Designing a minibinder against a bacterial DUF1653 protein

The binder covers a largely helical surface of its target, a bacterial DUF1653 domain-containing protein. Leucines and a phenylalanine lie along this surface among charged side chains, with a strand running alongside. All structures and binding outcomes here are computational estimates, and none has been measured.

Target: MSADILVHQSVYHFGGQDYPVCVYSRPDGSHVARTAFSAEDVIVNDGPTLEEVLAKHQRLLPLAVNSRQLLRNFRSER

Starting binder: MKKKKKLSEEEEELIEELISNFRELITEYMKIFIQANSSGLSSEEARAYMEEAMKEIVFNARLLLEIIEKSLKQ

Predicted structure:
């Protein structure tokens, strides 16, 4: 079993909620950033370097988070 | 039996924010597609990025449609 190595861990805070951001380095040198909203709802970004993949992830994550908070608010109104 | 509007001011603001978020998503992903086409990004990398964009676009579109359908059902 080849091992991805956790090389970055941070938290994106928005709207009173914390969203973990993890970046893994693969054996081939590529990187993958992940943030899970649930087991079935995960944002994944691939890239060649930690800096590039993290920048990509941080650009997209606020848009994804906003959508999910809006959905939660809408459904909680029931 | 008929009502003119069922959306609250809060729901109207929600729709406007969602539309704005949707425009930004489309803009970001279309720029990447255009750059991939002109700067030599591999088609696999472009496809993977566009697939992630599609998931987010569909997510936002479904939410917007749910809100609008409730309003129209009145």
């Amino acid at each position: 079993m080849s091992a991805d190595i956790l090389v970055h861990q941070s938290v994106y805070h928005f709207g009173g909620q914390d969203y973990p951001v993890c970046v893994y380095s693969r054996p081939d040198g590529s990187h993958v950033a992940r943030t899970a909203f649930s087991a079935e709802d995960v944002i994944v970004n691939d890239g060649p370097t930690l800096e590039e993949v993290l920048a990509k992830h941080q650009r997209l994550l606020p848009l994804a988070v906003n959508s999910r908070q809006l959905l939660r608010n809408f459904r909680s109104e029931r | 039996m008929k009502k003119k509007k069922k959306l609250s001011e809060e729901e109207e603001e929600l729709i406007e924010e969602l539309i704005s978020n949707f425009r930004e998503l489309i803009t970001e992903y279309m720029k990447i597609f255009i750059q991939a086409n002109s700067s030599g990004l591999s088609s696999e990398e472009a496809r993977a990025y566009m697939e992630e964009a599609m998931k987010e676009i569909v997510f936002n579109a479904r939410l917007l449609l749910e809100i609008i359908e409730k309003s129209l059902k009145q």

The 74-residue binder presents two helices. Helix 1 lies against target R59, L60, L63, L70 and F74. Helix 2 reaches target K56, S67, L70, L71 and F74, and forms salt bridges with R68 and R75. Substitutions always refer to the binder. Each mutant is made from the running best, initially the starting binder, and compared with it.

1. L18F/E28Q/I67M comes out behind in the prediction and is dropped. In the starting binder, L18 rests on target L70, I67 rests on target F74, and E28 pairs with target R59. Glutamine gives up that charge pairing while the other substitutions reshape nonpolar contacts. The mutant has no reliable docking, so the cause remains open.

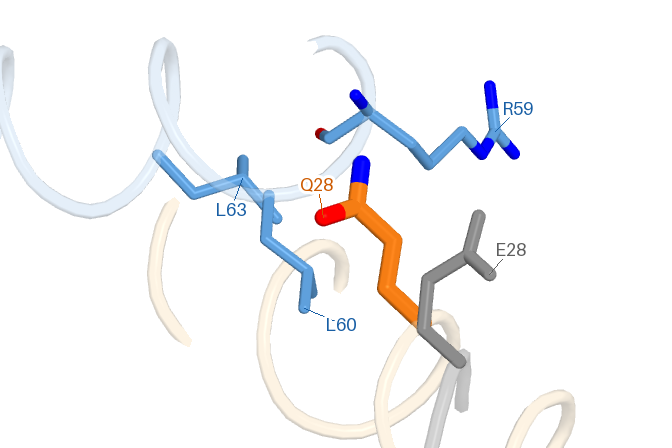
E28Q near target R59, L60 and L63, with the mutant overlaid on the earlier pose; close-ups show old side chains in gray, new ones in orange and target residues in blue. Each close-up shows one of several predicted models, with close polar atoms joined by dashes; the text follows the consensus of the predictions, so the two can differ.

2. With L14I, predicted affinity increases, and this mutant becomes the running best. The helix 1 isoleucine covers target L70 and F74 just as leucine did. The gains appear in helix 2, where binder E52 hydrogen-bonds to the target V44 backbone and meets L60, and binder E56 meets target A64. The different branching may seat the whole binder better.

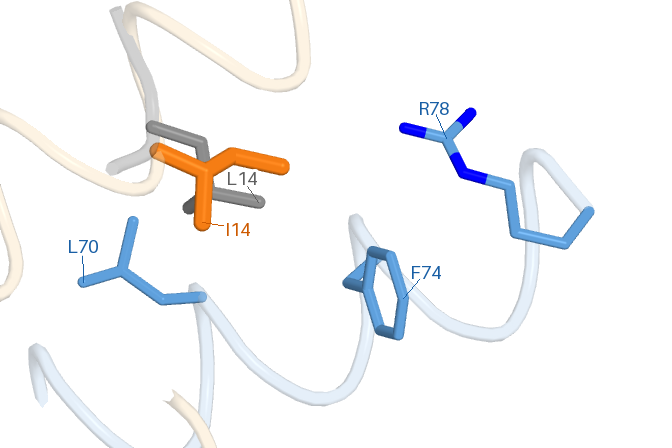
L14I beside target L70, F74 and R78.

3. E45S is predicted to stabilize the complex and is carried forward. The helix 2 glutamate only grazed target G47, P48 and K56. Serine hydrogen-bonds to target E52 and K56, and its backbone also bonds to K56. A small hydroxyl group probably suits this spot because it can donate and accept hydrogen bonds without bringing a negative charge near the target's glutamate.

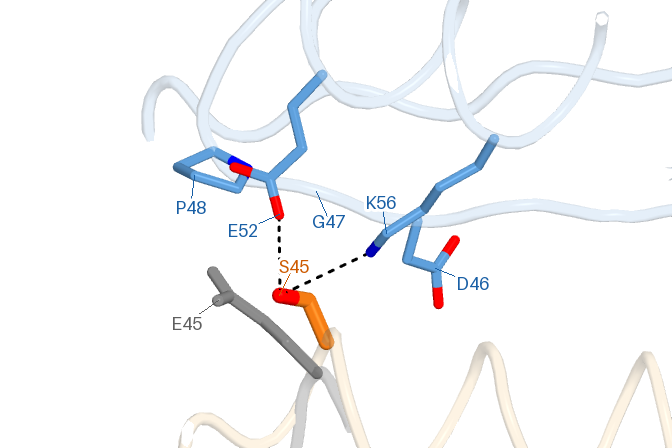
E45S among target D46, G47, P48, E52 and K56.

4. Predicted affinity decreases sharply with E28D/L63Y/E66K, which is discarded. Binder E28 and E66 had salt bridges to target R59 and R75, while binder L63 lay on target L70 and L71. No dependable pose emerges. Shortening one acid, reversing the other's charge and crowding the leucine patch are all plausible causes.

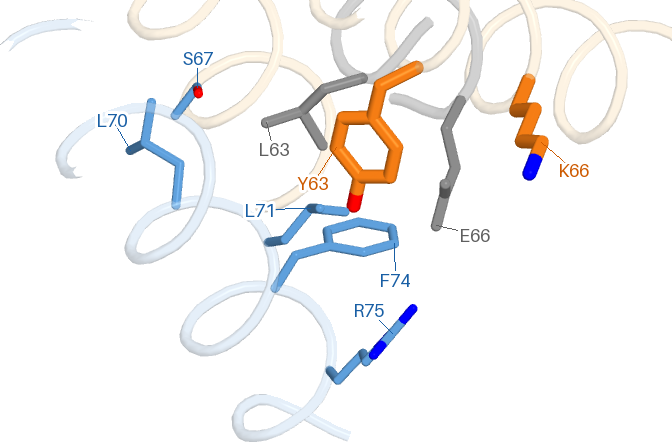
L63Y and E66K with target S67, L70, L71, F74 and R75.

5. N21Q/A46Y/K55L is predicted to impair binding severely and is not kept. Binder Q21 preserves the asparagine's packing and backbone hydrogen bond with target L63, and adds a bond to N66. Binder position 46 still only brushes target K56, and position 55 loses a faint touch on target V42. These contacts do not explain the loss.

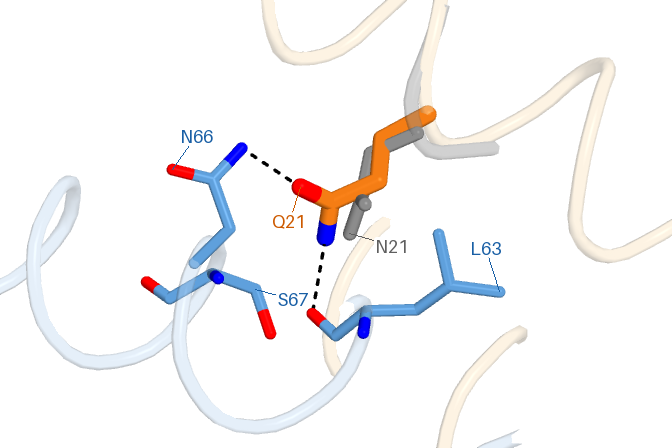
N21Q beside target L63, N66 and S67.

6. E52D falls far behind in the prediction, so the running best stands. This helix 2 glutamate packed against target I43, V44 and L60 and bonded to the V44 backbone. The shorter aspartate instead bonds to the target D46 backbone and pairs with K56, but sits near D46's negative charge. Binder S45 also loses a hydrogen bond to target K56. In this background, the rearrangement seems to cost more than new helix 1 contacts repay.

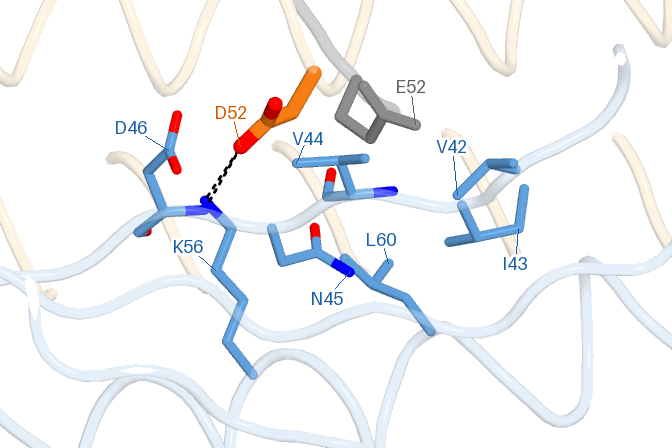
E52D with the target stretch from V42 to D46, plus K56 and L60.

7. N60H is predicted to destabilize the complex greatly and is set aside. The helix 2 asparagine now only skims target S67, whereas histidine packs against it and forms a hydrogen bond. However, binder I14 leaves target L70 and F74, and binder S45 loses a bond to target K56. The larger ring may gain its local contact by displacing both ends of the interface.

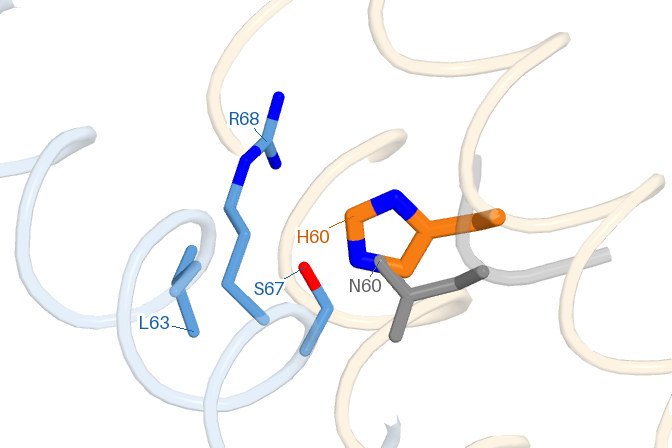
N60H near target L63, S67 and R68.

8. For E52L, predicted affinity drops steeply, and the running best is unchanged. Leucine retains packing on target I43 and L60 but loses V44, including the backbone hydrogen bond. Binder E11 gains a contact with target F74. The likely lesson is that the target strand needs a polar partner, which a hydrocarbon side chain cannot provide.

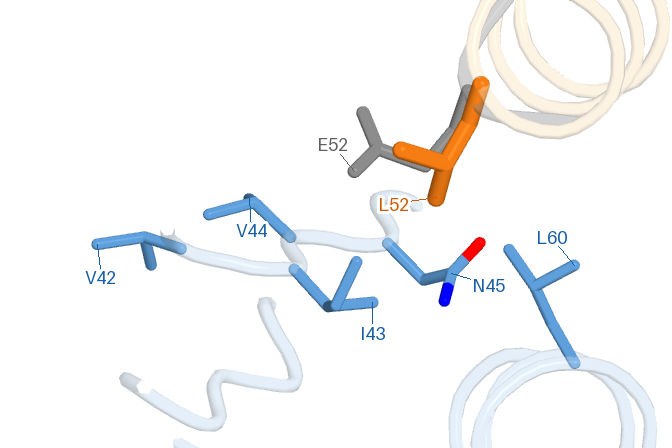
E52L facing target V42, I43, V44, N45 and L60.

9. E17N/N21T/E56V comes out far behind in the prediction and is abandoned. Binder E17 lay on target L70, N21 bonded to the target L63 backbone, and E56 touched target L60 and A64 while pairing with R68. All the replacements are shorter, and valine cannot form a salt bridge. Lost reach and charge may matter, but the docking is too uncertain to tell.

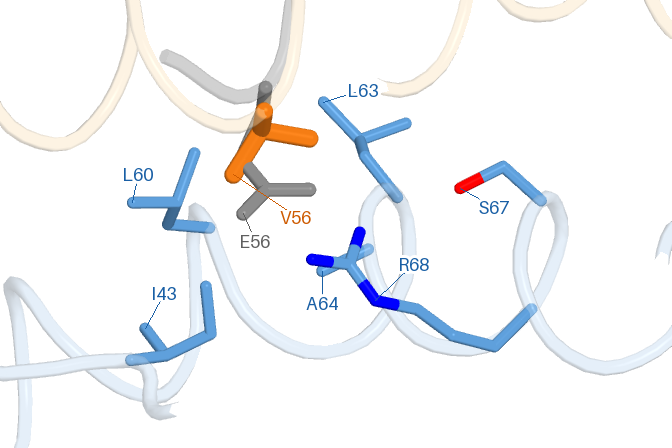
E56V with target I43, L60, L63, A64, S67 and R68.

10. L41M/E52D/A53I is predicted to improve binding and becomes the running best. Binder D52 trades the glutamate's contacts for a hydrogen bond to target N45. Loop residue 41 has no lasting target contact before or after, position 53 still only grazes target L60, and binder E56 leaves target A64. Since E52D alone fared badly in mutant 6, one or both companions evidently change the outcome, perhaps by altering how helix 2 sits.

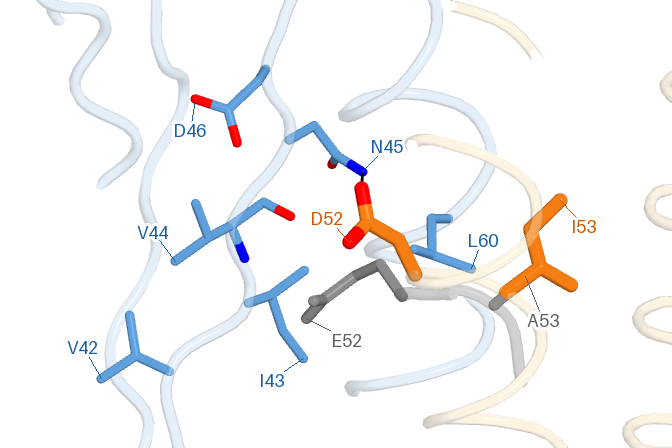
E52D and A53I near the target stretch from V42 to D46, and L60.

11. L25V/F59I/L63S/E66D brings a large decrease in predicted affinity and is dropped. Binder L25 covered target L63, binder F59 spanned target S67, R68 and L71, and binder L63 met target L71. Binder E66 lay on target F74 and paired with R75. Every replacement is smaller, which may leave the interface underfilled, although no credible pose is available to show it.

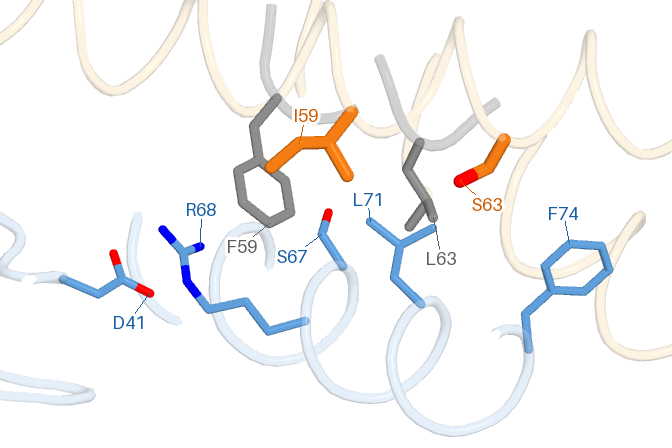
F59I and L63S with target D41, S67, R68, L71 and F74.

12. E10K leaves predicted affinity essentially unchanged and is not adopted. The glutamate, early in helix 1, had no persistent target contact, and lysine only brushes target N73. Reversing a charge at the rim appears to matter little when neither side chain has a firm partner.

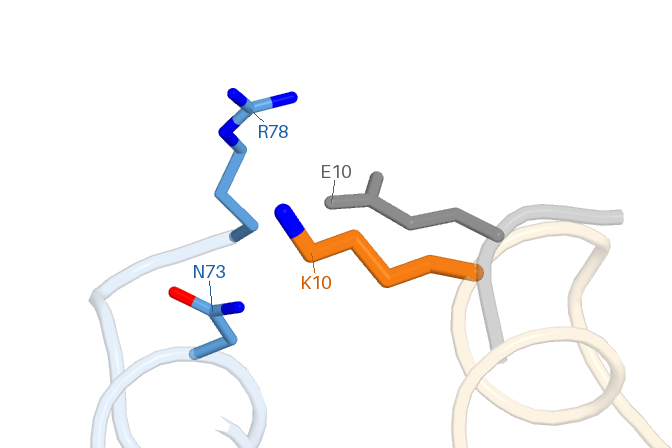
E10K near target N73 and R78.

13. E17L/E24K/S43K/E56D is predicted to destabilize the complex severely, and the running best stays. Binder E17 and E24 rested on target L70 and L63, S43 was free of the target, and E56 touched target L60 and paired with R68. The mutant cannot be placed with confidence. Aspartate may fall short of R68, and the added lysines may be unwelcome near a basic surface.

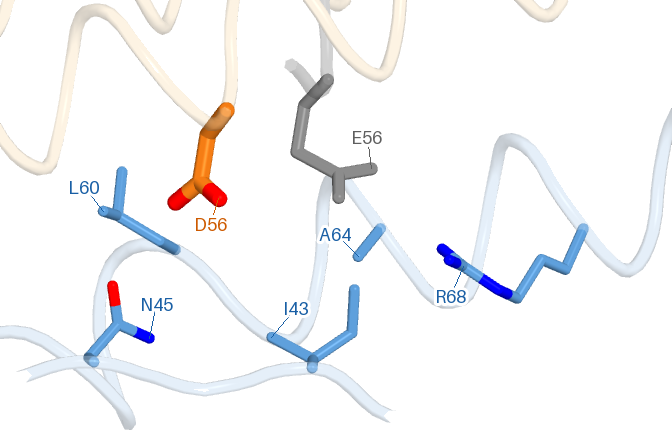
E56D with target I43, N45, L60, A64 and R68.

14. The prediction puts L25F/F59E/K70V far behind, and it is discarded. Binder L25 met target L63, F59 covered target S67, R68 and L71, and K70 lay on target F74. Again the docking is unresolved. Glutamate could in principle pair with R68, but it removes the broad nonpolar face of the ring, which is one possible cause among the substitutions.

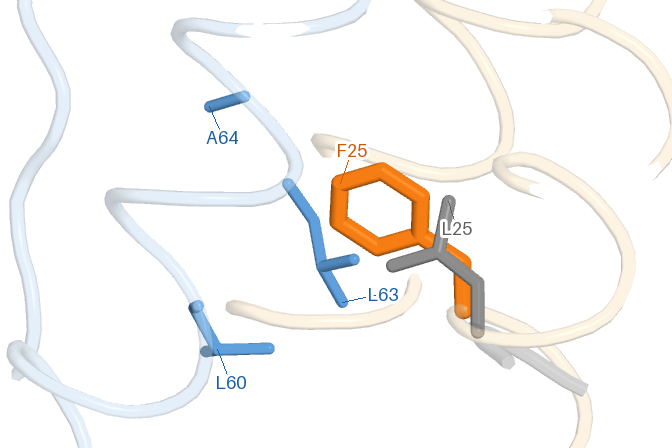
L25F beside target L60, L63 and A64.

15. With E10K/L18A/K31R/I34A, predicted affinity increases, giving a new running best. Binder K10 now lies against target E77, while A18 retains only a trace of leucine's contact with target L70. Binder R31 approaches the like-charged target R59, and position 34 stays off the target. Elsewhere, binder M41 settles on target E52 and K56, and binder N21 reaches target N66. E10K alone made little difference, so the other substitutions probably contribute, perhaps by letting helix 1 reseat.

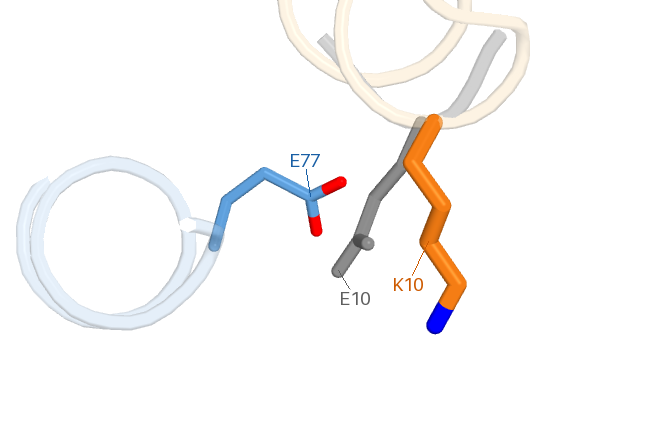
E10K beside target E77.

16. K5P has no appreciable effect on predicted binding and is not retained. Neither lysine nor proline in this N-terminal loop holds a contact with the target, although binder E11 picks up target F74. Proline's rigid backbone is probably tolerated because it lies outside the helices.

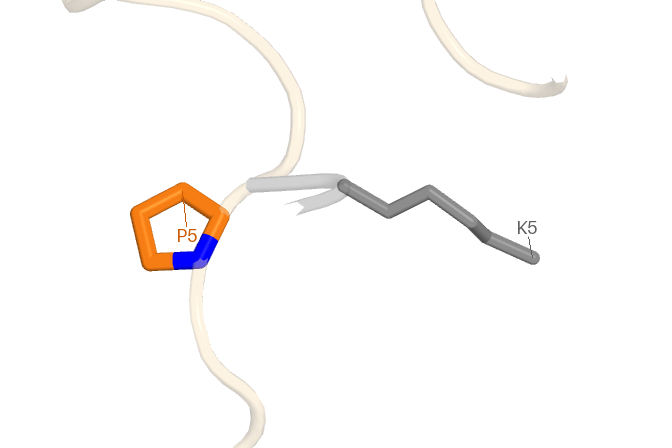
K5P, with the old binder overlaid on the new pose and no target residue close enough to draw.

17. M41N/Y49G/D52F is predicted to impair binding greatly and is dropped. Binder position 41 releases target E52 and K56. Glycine loses the tyrosine's packing on target K56 and L60 and its bond to the K56 backbone. Binder F52 meets target I43 and L60 but gives up the bond to N45, and binder S45 loses hydrogen bonds too. New packing around target L60 apparently cannot replace this network, and glycine may also loosen helix 2.

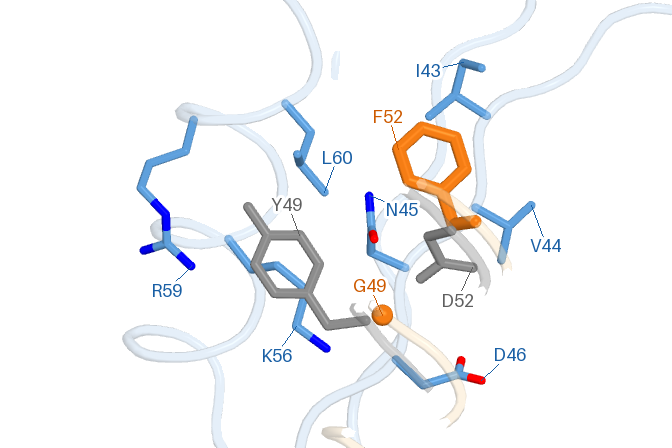
D52F and Y49G with the target stretch from I43 to D46, plus K56, R59 and L60.

18. Predicted affinity decreases greatly with E56K/F59W/I67M, which is not carried forward. The binder shifts on the target. Its K56 bonds to the target V44 backbone in place of the glutamate's salt bridge with R68, and its W59 leaves target S67, R68 and L71 for E40 and D41. Binder M67 spreads from target F74 onto L70 and L71, while binder M41 loses its contacts. Repulsion from R68 or the larger ring could drive the shift.

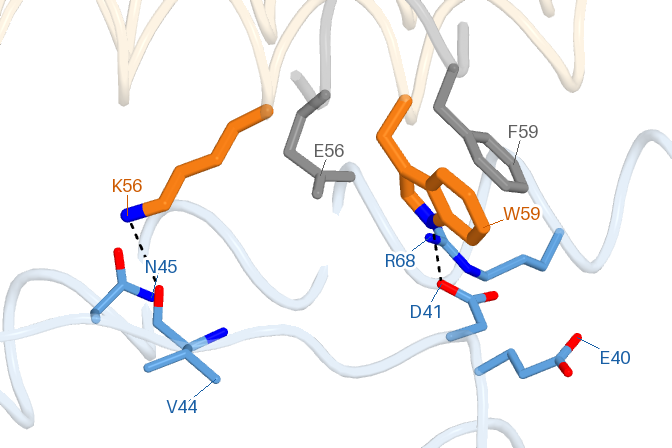
F59W and E56K with target E40, D41, V44, N45 and R68, the old binder overlaid on the new pose.

19. I19V comes out about level in the prediction, and the running best remains. Neither side chain at this helix 1 position makes lasting contact with the target, so removing a methyl group plausibly has little consequence.

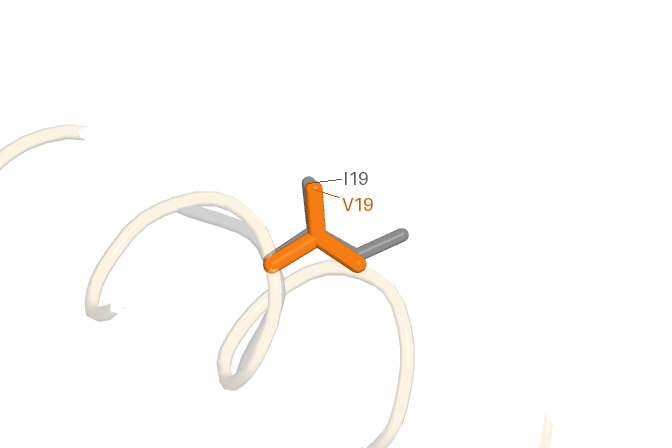
I19V, with no target residue close enough to draw.

The best design overall is mutant 15, which carries E10K/L14I/L18A/K31R/I34A/L41M/E45S/E52D/A53I. Its modelled interface is confident, and its predicted binding is far better than that of the starting binder.

Final binder: MKKKKKLSEKEEEIIEEAISNFRELITEYMRIFAQANSSGMSSESARAYMEDIMKEIVFNARLLLEIIEKSLKQ

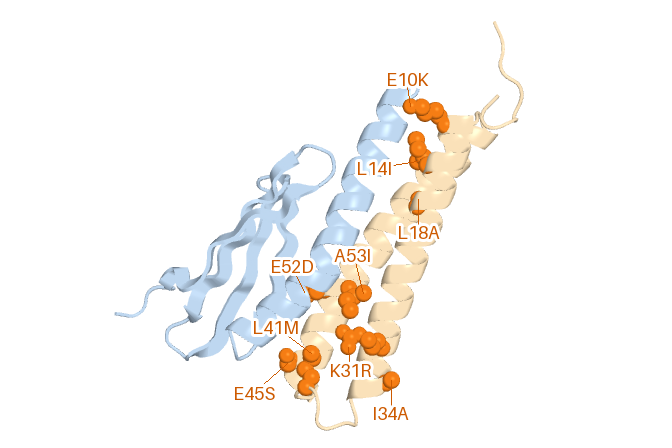
The final complex, with the target in pale blue, the binder in pale orange and side chains that differ from the start as orange spheres.

The predictions favor a binder that covers the target's nonpolar track with well-fitted side chains. Binder I14, L63 and I67 cover the patch formed by target L70, L71 and F74, binder L25 covers target L63, and binder F59 spans target S67, R68 and L71. Isoleucine is preferred over leucine at 14. Long acids at binder 56 and 66 pair with target R68 and R75, and binder N21 bonds to target N66 and the L63 backbone. Apart from position 14, these were changed only in combinations, so their individual importance is inferred.

Around target E52 and K56, the predictions favor a small hydrogen-bonding serine at binder 45, flanked by M41 and Y49. Binder 52 appears to need a polar side chain that bonds to the target strand: glutamate, or aspartate when accompanied by L41M/A53I. The models argue against a hydrophobic residue at 52, histidine at 60, and combinations that shrink the central packing residues or reverse the acids facing target R68 and R75. A new local contact is a poor guide by itself, since predicted affinity can fall when established contacts elsewhere are lost.